Nanobody substitutions against an acylphosphatase

Target, an acylphosphatase from Acidobacteriota: MRVAQRLTISGRVQGVGFRYFALEAAAREGVTGWVRNLVDGRVEAHVEGEMEAVTRLERALRQGPRGARVDHVEVDGQEPTGRFVDFTIR

Starting binder, a nanobody (VHH): QVQLQESGGGLVQPGGSLRLSCAASGFTEDVYKSSWVRQAPGEGREWVSSIFASSGNAYYADSVKGRFTIARDNVKNTLYLLMDSLKSDDTAVYYCARLDRSTARISWGQGTQVTVSS

This is the structural model for those sequences.
Amino acid sequence: MRVAQRLTISGRVQGVGFRYFALEAAAREGVTGWVRNLVDGRVEAHVEGEMEAVTRLERALRQGPRGARVDHVEVDGQEPTGRFVDFTIR
Amino acid sequence: QVQLQESGGGLVQPGGSLRLSCAASGFTEDVYKSSWVRQAPGEGREWVSSIFASSGNAYYADSVKGRFTIARDNVKNTLYLLMDSLKSDDTAVYYCARLDRSTARISWGQGTQVTVSS
Repeated sequence: MRVAQRLTISGRVQGVGFRYFALEAAAREGVTGWVRNLVDGRVEAHVEGEMEAVTRLERALRQGPRGARVDHVEVDGQEPTGRFVDFTIR
Repeated sequence: QVQLQESGGGLVQPGGSLRLSCAASGFTEDVYKSSWVRQAPGEGREWVSSIFASSGNAYYADSVKGRFTIARDNVKNTLYLLMDSLKSDDTAVYYCARLDRSTARISWGQGTQVTVSS
């Protein structure tokens, strides 16, 4: 079953390689979408893929790369768009 | 600005093999990730595989695991997709893409047709 989620990630998550960590984690799970830094210091991601793959990616993003501290992850369900063919940085 | 050109597509019988190439030319930036994506007739694009320049780690869609291999030749600045055990479901236009490390820009090729037919 394909699902989509919007994740908003708070903590010490910018300047620690978080977006590049997300790129490889998404490729590992076959998940598409994007990740970006927000001006308020948070990281935002849109993720689409098979439900179990998206769940595993979310768990990876809650841990983050070495050097990150993830304080909170807000998850909002979305309708899968089918528009994303890779996982990119915005 | 980098330009990408795929080649190596063609008609092959089920169970056959092909090697796709993606040559980069023009201004070439430091690559972070290279990918193959395909589009079957009447369908959306499907991610196939990615390889990361720093780690060398390669990842595959479930539909191609064990059959396809992605590789980079850093000297020739060429990305490859080695396809074995081809099935009719692999029929598609195959595109390469590259993500630049410093700018985070993605560049796409024009595609090469792979047709698997008995």

The site on the target has a helical part, made of R19, Y20, L23, E24, A27 and R28, and a loop part, running from V85 to I89. Residues are numbered sequentially along each chain, not by an antibody scheme. All structures here are predicted, and the binding outcomes are computed from them rather than measured. Each trial makes one substitution in the parent, meaning the best design so far, and is compared with it.

1. If you tried F to Q at position 52 of the binder, what would you anticipate for binding? Prediction: A large decline. In the parent, F52 in CDR2 lies against L23, E24 and A27 of the target helix. With glutamine, the binder cannot be placed reliably on the target. A flexible polar amide is probably a poor replacement for a broad ring over this largely nonpolar patch.

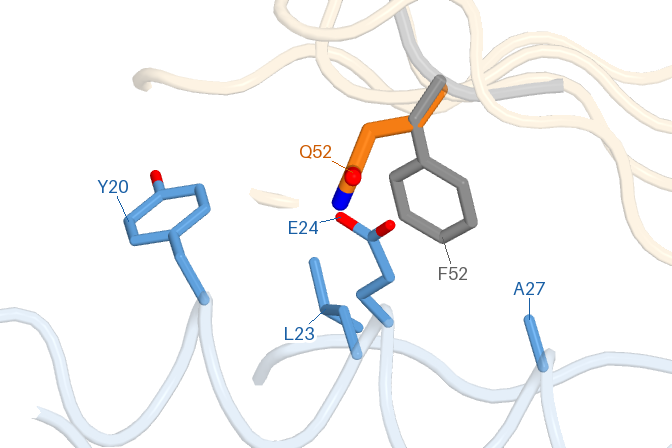
F to Q at position 52, laid onto the parent's pose, with the old side chain gray, the new one orange and target residues Y20, L23, E24 and A27 blue. Each close-up shows one of several predicted models, with close polar atoms joined by dashes; the description keeps to bonds found in a majority of the models.

2. Is binding lower or higher after Y to L at position 59? Prediction: Much lower. The binder's Y59, also in CDR2, hydrogen-bonds to the target's E24 and rests against E24, A27 and R28. The leucine variant has no dependable bound model. Leucine is hydrophobic but shorter and unable to form that bond, so it may lose both reach and polar contact.

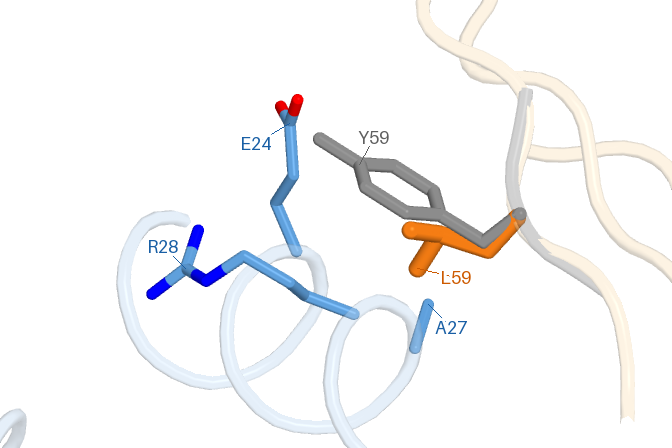
Y to L at position 59, overlaid on the parent's pose beside target residues E24, A27 and R28.

3. Suppose Y to F at position 59 were present. Would this be a poorer binder? Prediction: Yes, a far poorer one. Phenylalanine keeps the ring and lacks only the hydroxyl, yet the binder's placement becomes uncertain. This suggests that the hydrogen bond to the target's E24 matters, and that a ring alone is insufficient.

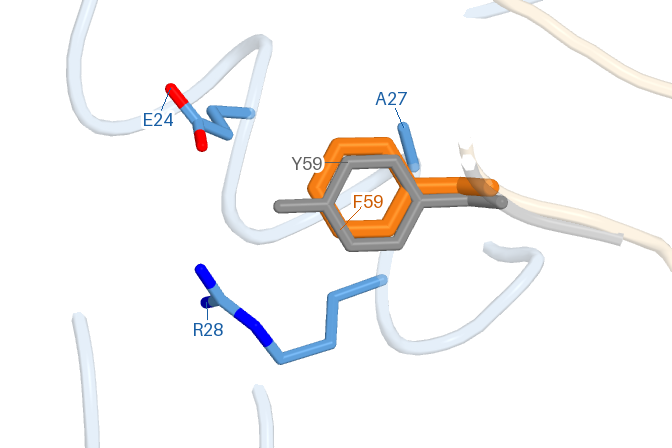
Y to F at position 59, with target residues E24, A27 and R28.

4. What would you expect from F to N at position 52? Prediction: A steep decline in binding. Asparagine is small and polar, and seems unable to cover the target's L23 and A27 as the phenyl ring does. No trustworthy complex emerges, so its own contacts cannot be described.

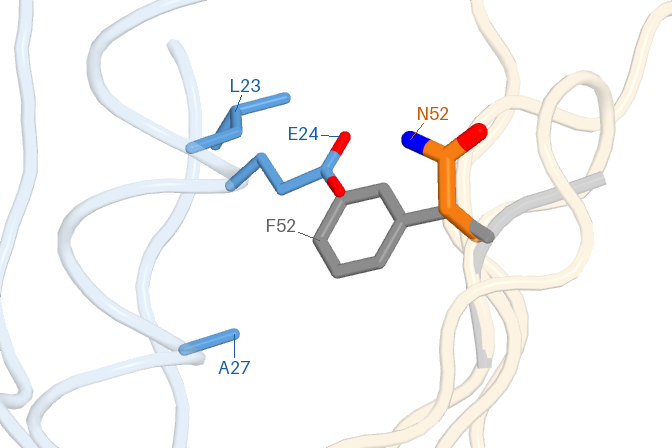
F to N at position 52, set on the parent's pose near target residues L23, E24 and A27.

5. Does binding fall or rise after F to K at position 52? Prediction: It falls sharply. Lysine could in principle pair with the target's E24, which F52 touches, but the variant finds no convincing bound arrangement. A complementary charge apparently cannot replace the ring's packing on the helix.

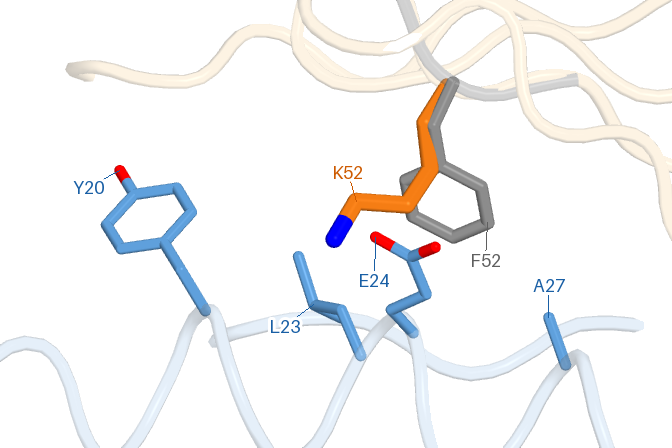
F to K at position 52, laid onto the parent's pose with target residues Y20, L23, E24 and A27.

6. With Y to F at position 32, would the nanobody become a poorer binder? Prediction: No, a better one. Y32 in CDR1 sits against the target's Y20 and L23 and hydrogen-bonds to the backbone of Y20. F32 gives up the bond and keeps both packing partners. The ring therefore seems to be the useful part, and the hydroxyl may cost more to pull out of water than its bond repays. This variant becomes the parent.

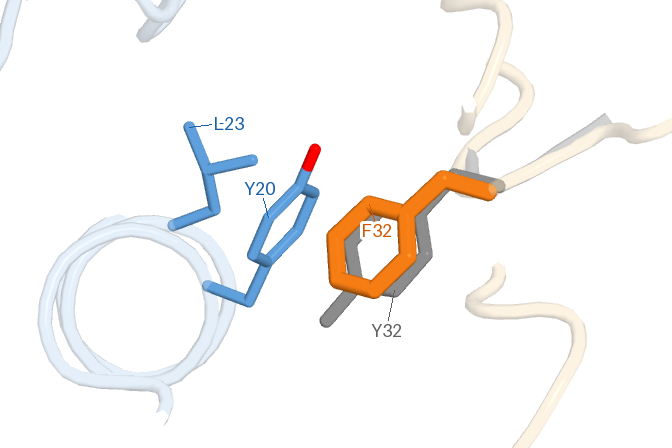
Y to F at position 32, with target residues Y20 and L23.

7. If you tried K to V at position 33, how would binding respond? Prediction: With a large decline. K33 in CDR1 holds the target loop through a salt bridge with D86 and a hydrogen bond to the backbone of F87. The short, nonpolar side chain of valine can make neither, which plausibly explains why the variant has no well-defined placement.

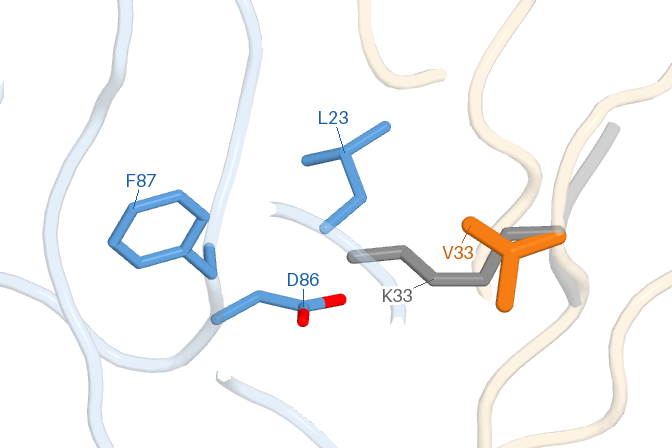
K to V at position 33, overlaid on the parent's pose with target residues L23, D86 and F87.

8. Is binding weaker or stronger after Y to Q at position 59? Prediction: Much weaker. Glutamine can donate a hydrogen bond, but it lacks the flat ring that tyrosine lays along the target's E24, A27 and R28. The modelled complex is unreliable. Taken with the phenylalanine result, this suggests that the position needs ring and hydroxyl together.

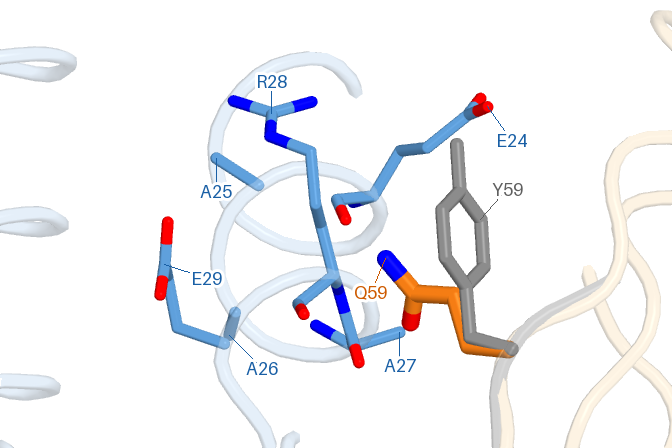
Y to Q at position 59, set on the parent's pose beside target residues E24 through E29.

9. Suppose the binder carried S to Y at position 35. Would it bind less well? Prediction: Yes, less well. S35 in CDR1 hydrogen-bonds to the target's D86, and Y35 both bonds to D86 and presses against it. Elsewhere, however, the binder's K33 loses its salt bridge with D86, and its V37 loses contact with the target's V85. The bulky ring appears to gain a local contact at its neighbours' expense.

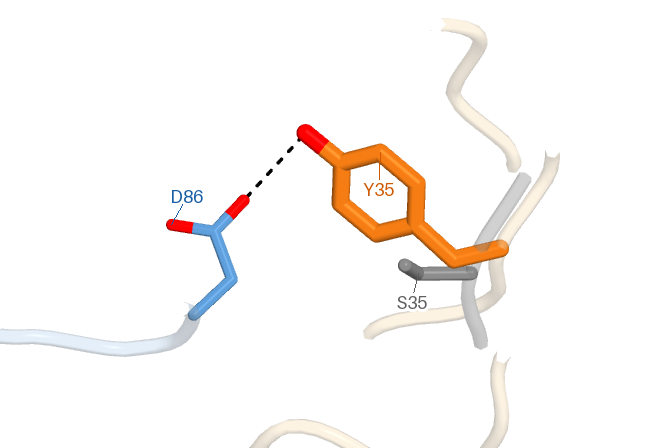
S to Y at position 35, with target residue D86.

10. What outcome would you anticipate from Y to A at position 59? Prediction: A large decline in binding. A lone methyl group cannot bond to the target's E24 and offers little surface to A27 and R28. The binder's position becomes doubtful, consistent with losing both roles of the tyrosine.

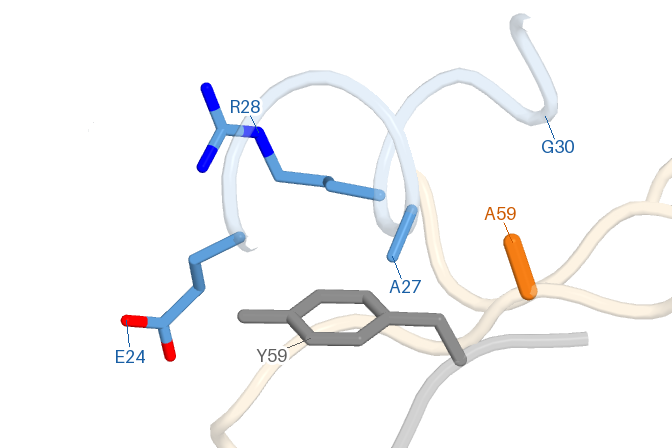
Y to A at position 59, with target residues E24, A27, R28 and G30.

11. Is affinity lower or higher after S to F at position 50? Prediction: Far lower. S50 in CDR2 only grazes the target's D86, so there is little direct contact to lose. Even so, the phenylalanine variant yields no credible complex. The likely cause is crowding, with a large ring forced into a space suited to a small residue.

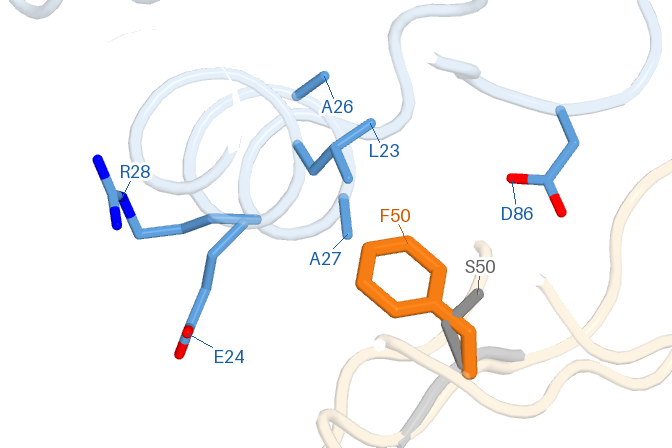
S to F at position 50, laid onto the parent's pose among target residues including L23, E24, A27 and D86.

12. Would Y to E at position 59 make this a poorer binder? Prediction: Yes, much poorer. Glutamate removes the ring and would put a negative charge near the target's E24, which is the tyrosine's hydrogen-bond partner. Repulsion may add to the lost packing, although the bound model is too uncertain to show it.

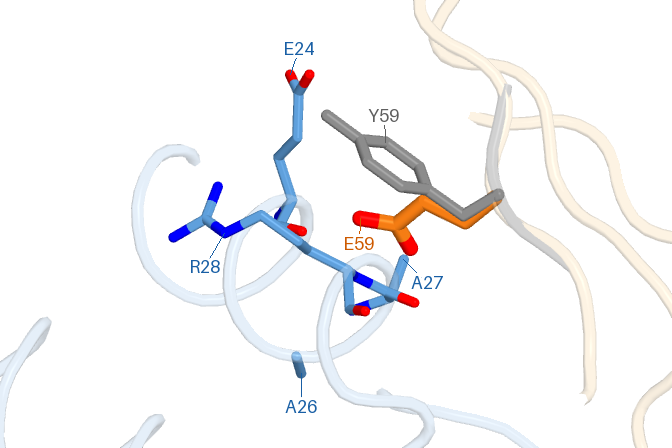
Y to E at position 59, overlaid on the parent's pose with target residues E24, A26, A27 and R28.

13. If you tried S to A at position 50, what would happen to binding? Prediction: Essentially no change. Serine's faint contact with the target's D86 disappears, and alanine makes no consistent contact of its own. Set beside the phenylalanine result, this suggests that small size matters here more than the hydroxyl. The parent keeps S50.

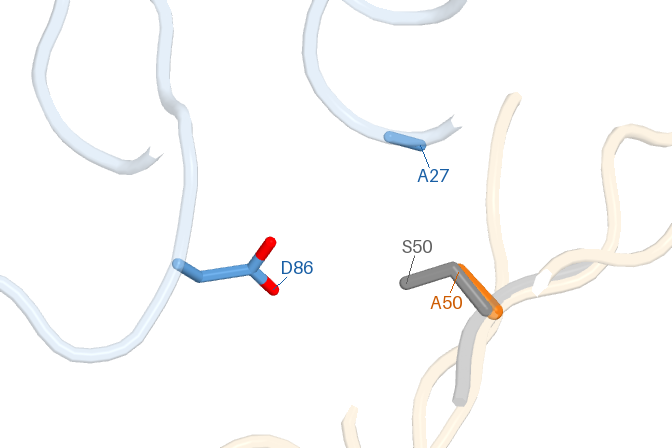
S to A at position 50, with target residues A27 and D86.

14. Is binding lower or higher after A to E at position 104? Prediction: Higher. A104 in CDR3 touches only the target's I89. E104 keeps that contact, forms a salt bridge with the target's R19, and both hydrogen-bonds to and leans on Y20. The longer, acidic side chain probably helps by reaching polar partners that alanine leaves unused. The substitution joins F32 in the parent.

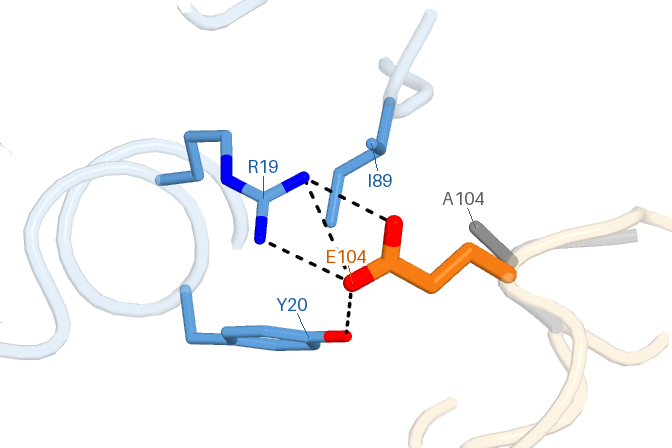
A to E at position 104, with target residues R19, Y20 and I89.

15. Suppose F to N at position 52 were made in this newer parent. Would it become a poorer binder? Prediction: Yes, by a wide margin. Without the ring against the target's L23, E24 and A27, there is again no reliable binding pose. The binder's F32 and E104 evidently do not compensate.

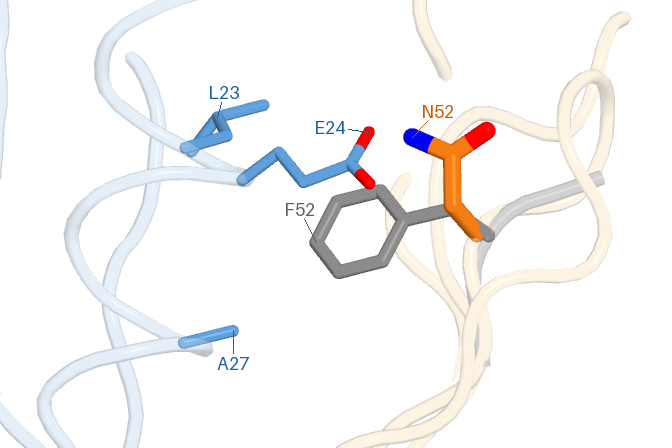
F to N at position 52, set on the current parent's pose near target residues L23, E24 and A27.

16. What would you anticipate from K to N at position 33? Prediction: A large decline in binding. Asparagine can form hydrogen bonds, but it is neutral and shorter than the lysine that reaches the target's D86 and the F87 backbone. As with valine, the complex is poorly defined, which points to a need for charge, length or both.

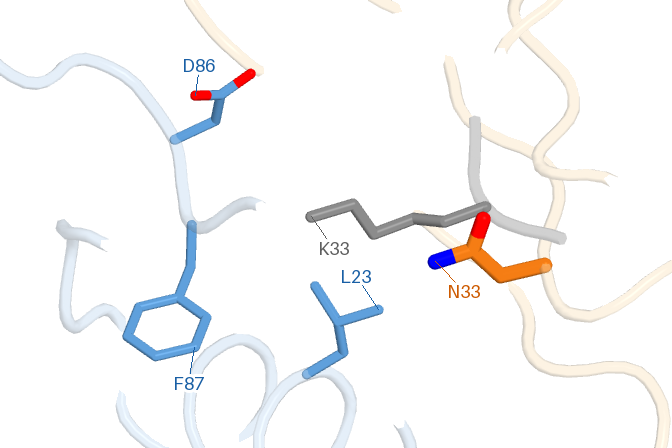
K to N at position 33, with target residues L23, D86 and F87.

17. Does binding fall or rise after S to T at position 35? Prediction: It rises. Serine's hydrogen bond to the target's D86 is lost, and T35 only brushes that residue, while the binder's framework residue W47 gains contact with the target's V85. The added methyl group may adjust nearby packing without the disruption seen with tyrosine, though the contacts do not fully explain the gain. T35 is carried forward.

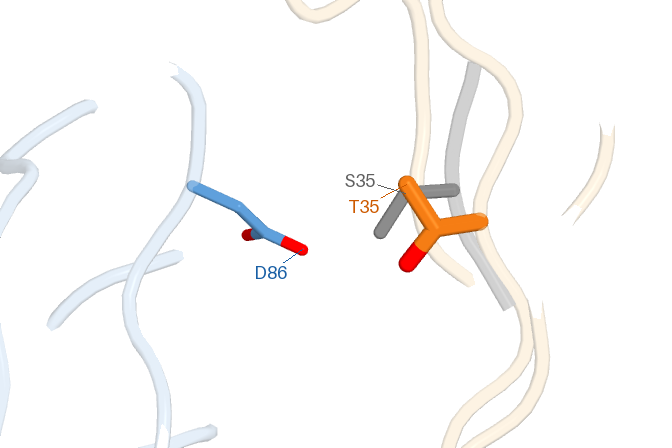
S to T at position 35, with target residue D86.

18. Suppose Y to L at position 59 were added to the parent carrying F32, T35 and E104. Would it bind more poorly? Prediction: Yes, far more poorly. Leucine again leaves the binder without a dependable placement. Tyrosine's bond to the target's E24 and its packing along the helix seem to remain necessary despite the changes elsewhere.

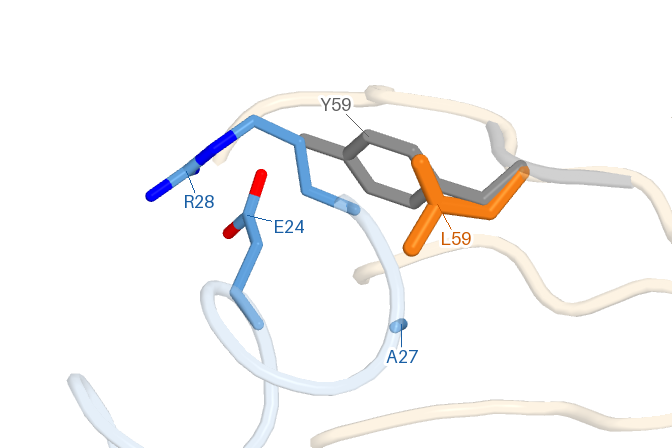
Y to L at position 59, laid onto the current parent's pose with target residues E24, A27 and R28.

The best design overall: QVQLQESGGGLVQPGGSLRLSCAASGFTEDVFKSTWVRQAPGEGREWVSSIFASSGNAYYADSVKGRFTIARDNVKNTLYLLMDSLKSDDTAVYYCARLDRSTERISWGQGTQVTVSS

It combines Y to F at position 32, S to T at position 35 and A to E at position 104. It is predicted to bind far better than the starting nanobody, and its interface is modelled with confidence.

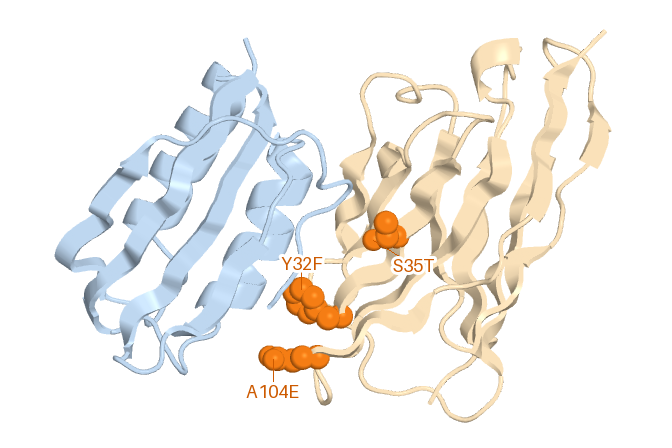
The whole final complex, with the target pale blue, the binder pale orange and the substituted side chains F32, T35 and E104 as orange spheres.

What does this target want from a binder? Along the target helix, the predictions favor aromatic side chains: F32 against Y20 and L23, F52 against L23, E24 and A27, and Y59 against E24, A27 and R28. Position 32 is predicted to do better without a hydroxyl, whereas position 59 appears to need one, joining the binder's S55 and N57 in hydrogen bonds to the target's E24.

The predictions also favor two complementary charges. The binder's K33 pairs with the target's D86 and bonds to the F87 backbone, while its E104 pairs with R19 and bonds to Y20. In support, the binder's R101 contacts the target's Y20, its R45 and W47 rest on V85, and its I106 meets T88. Small residues suit the other positions tried, with threonine preferred at 35 and serine or alanine about equal at 50.

The substitutions to avoid, on these predictions, are polar or charged replacements for F52, replacements for Y59 that lack its ring or hydroxyl, shorter neutral residues at 33, and bulky rings at 35 or 50.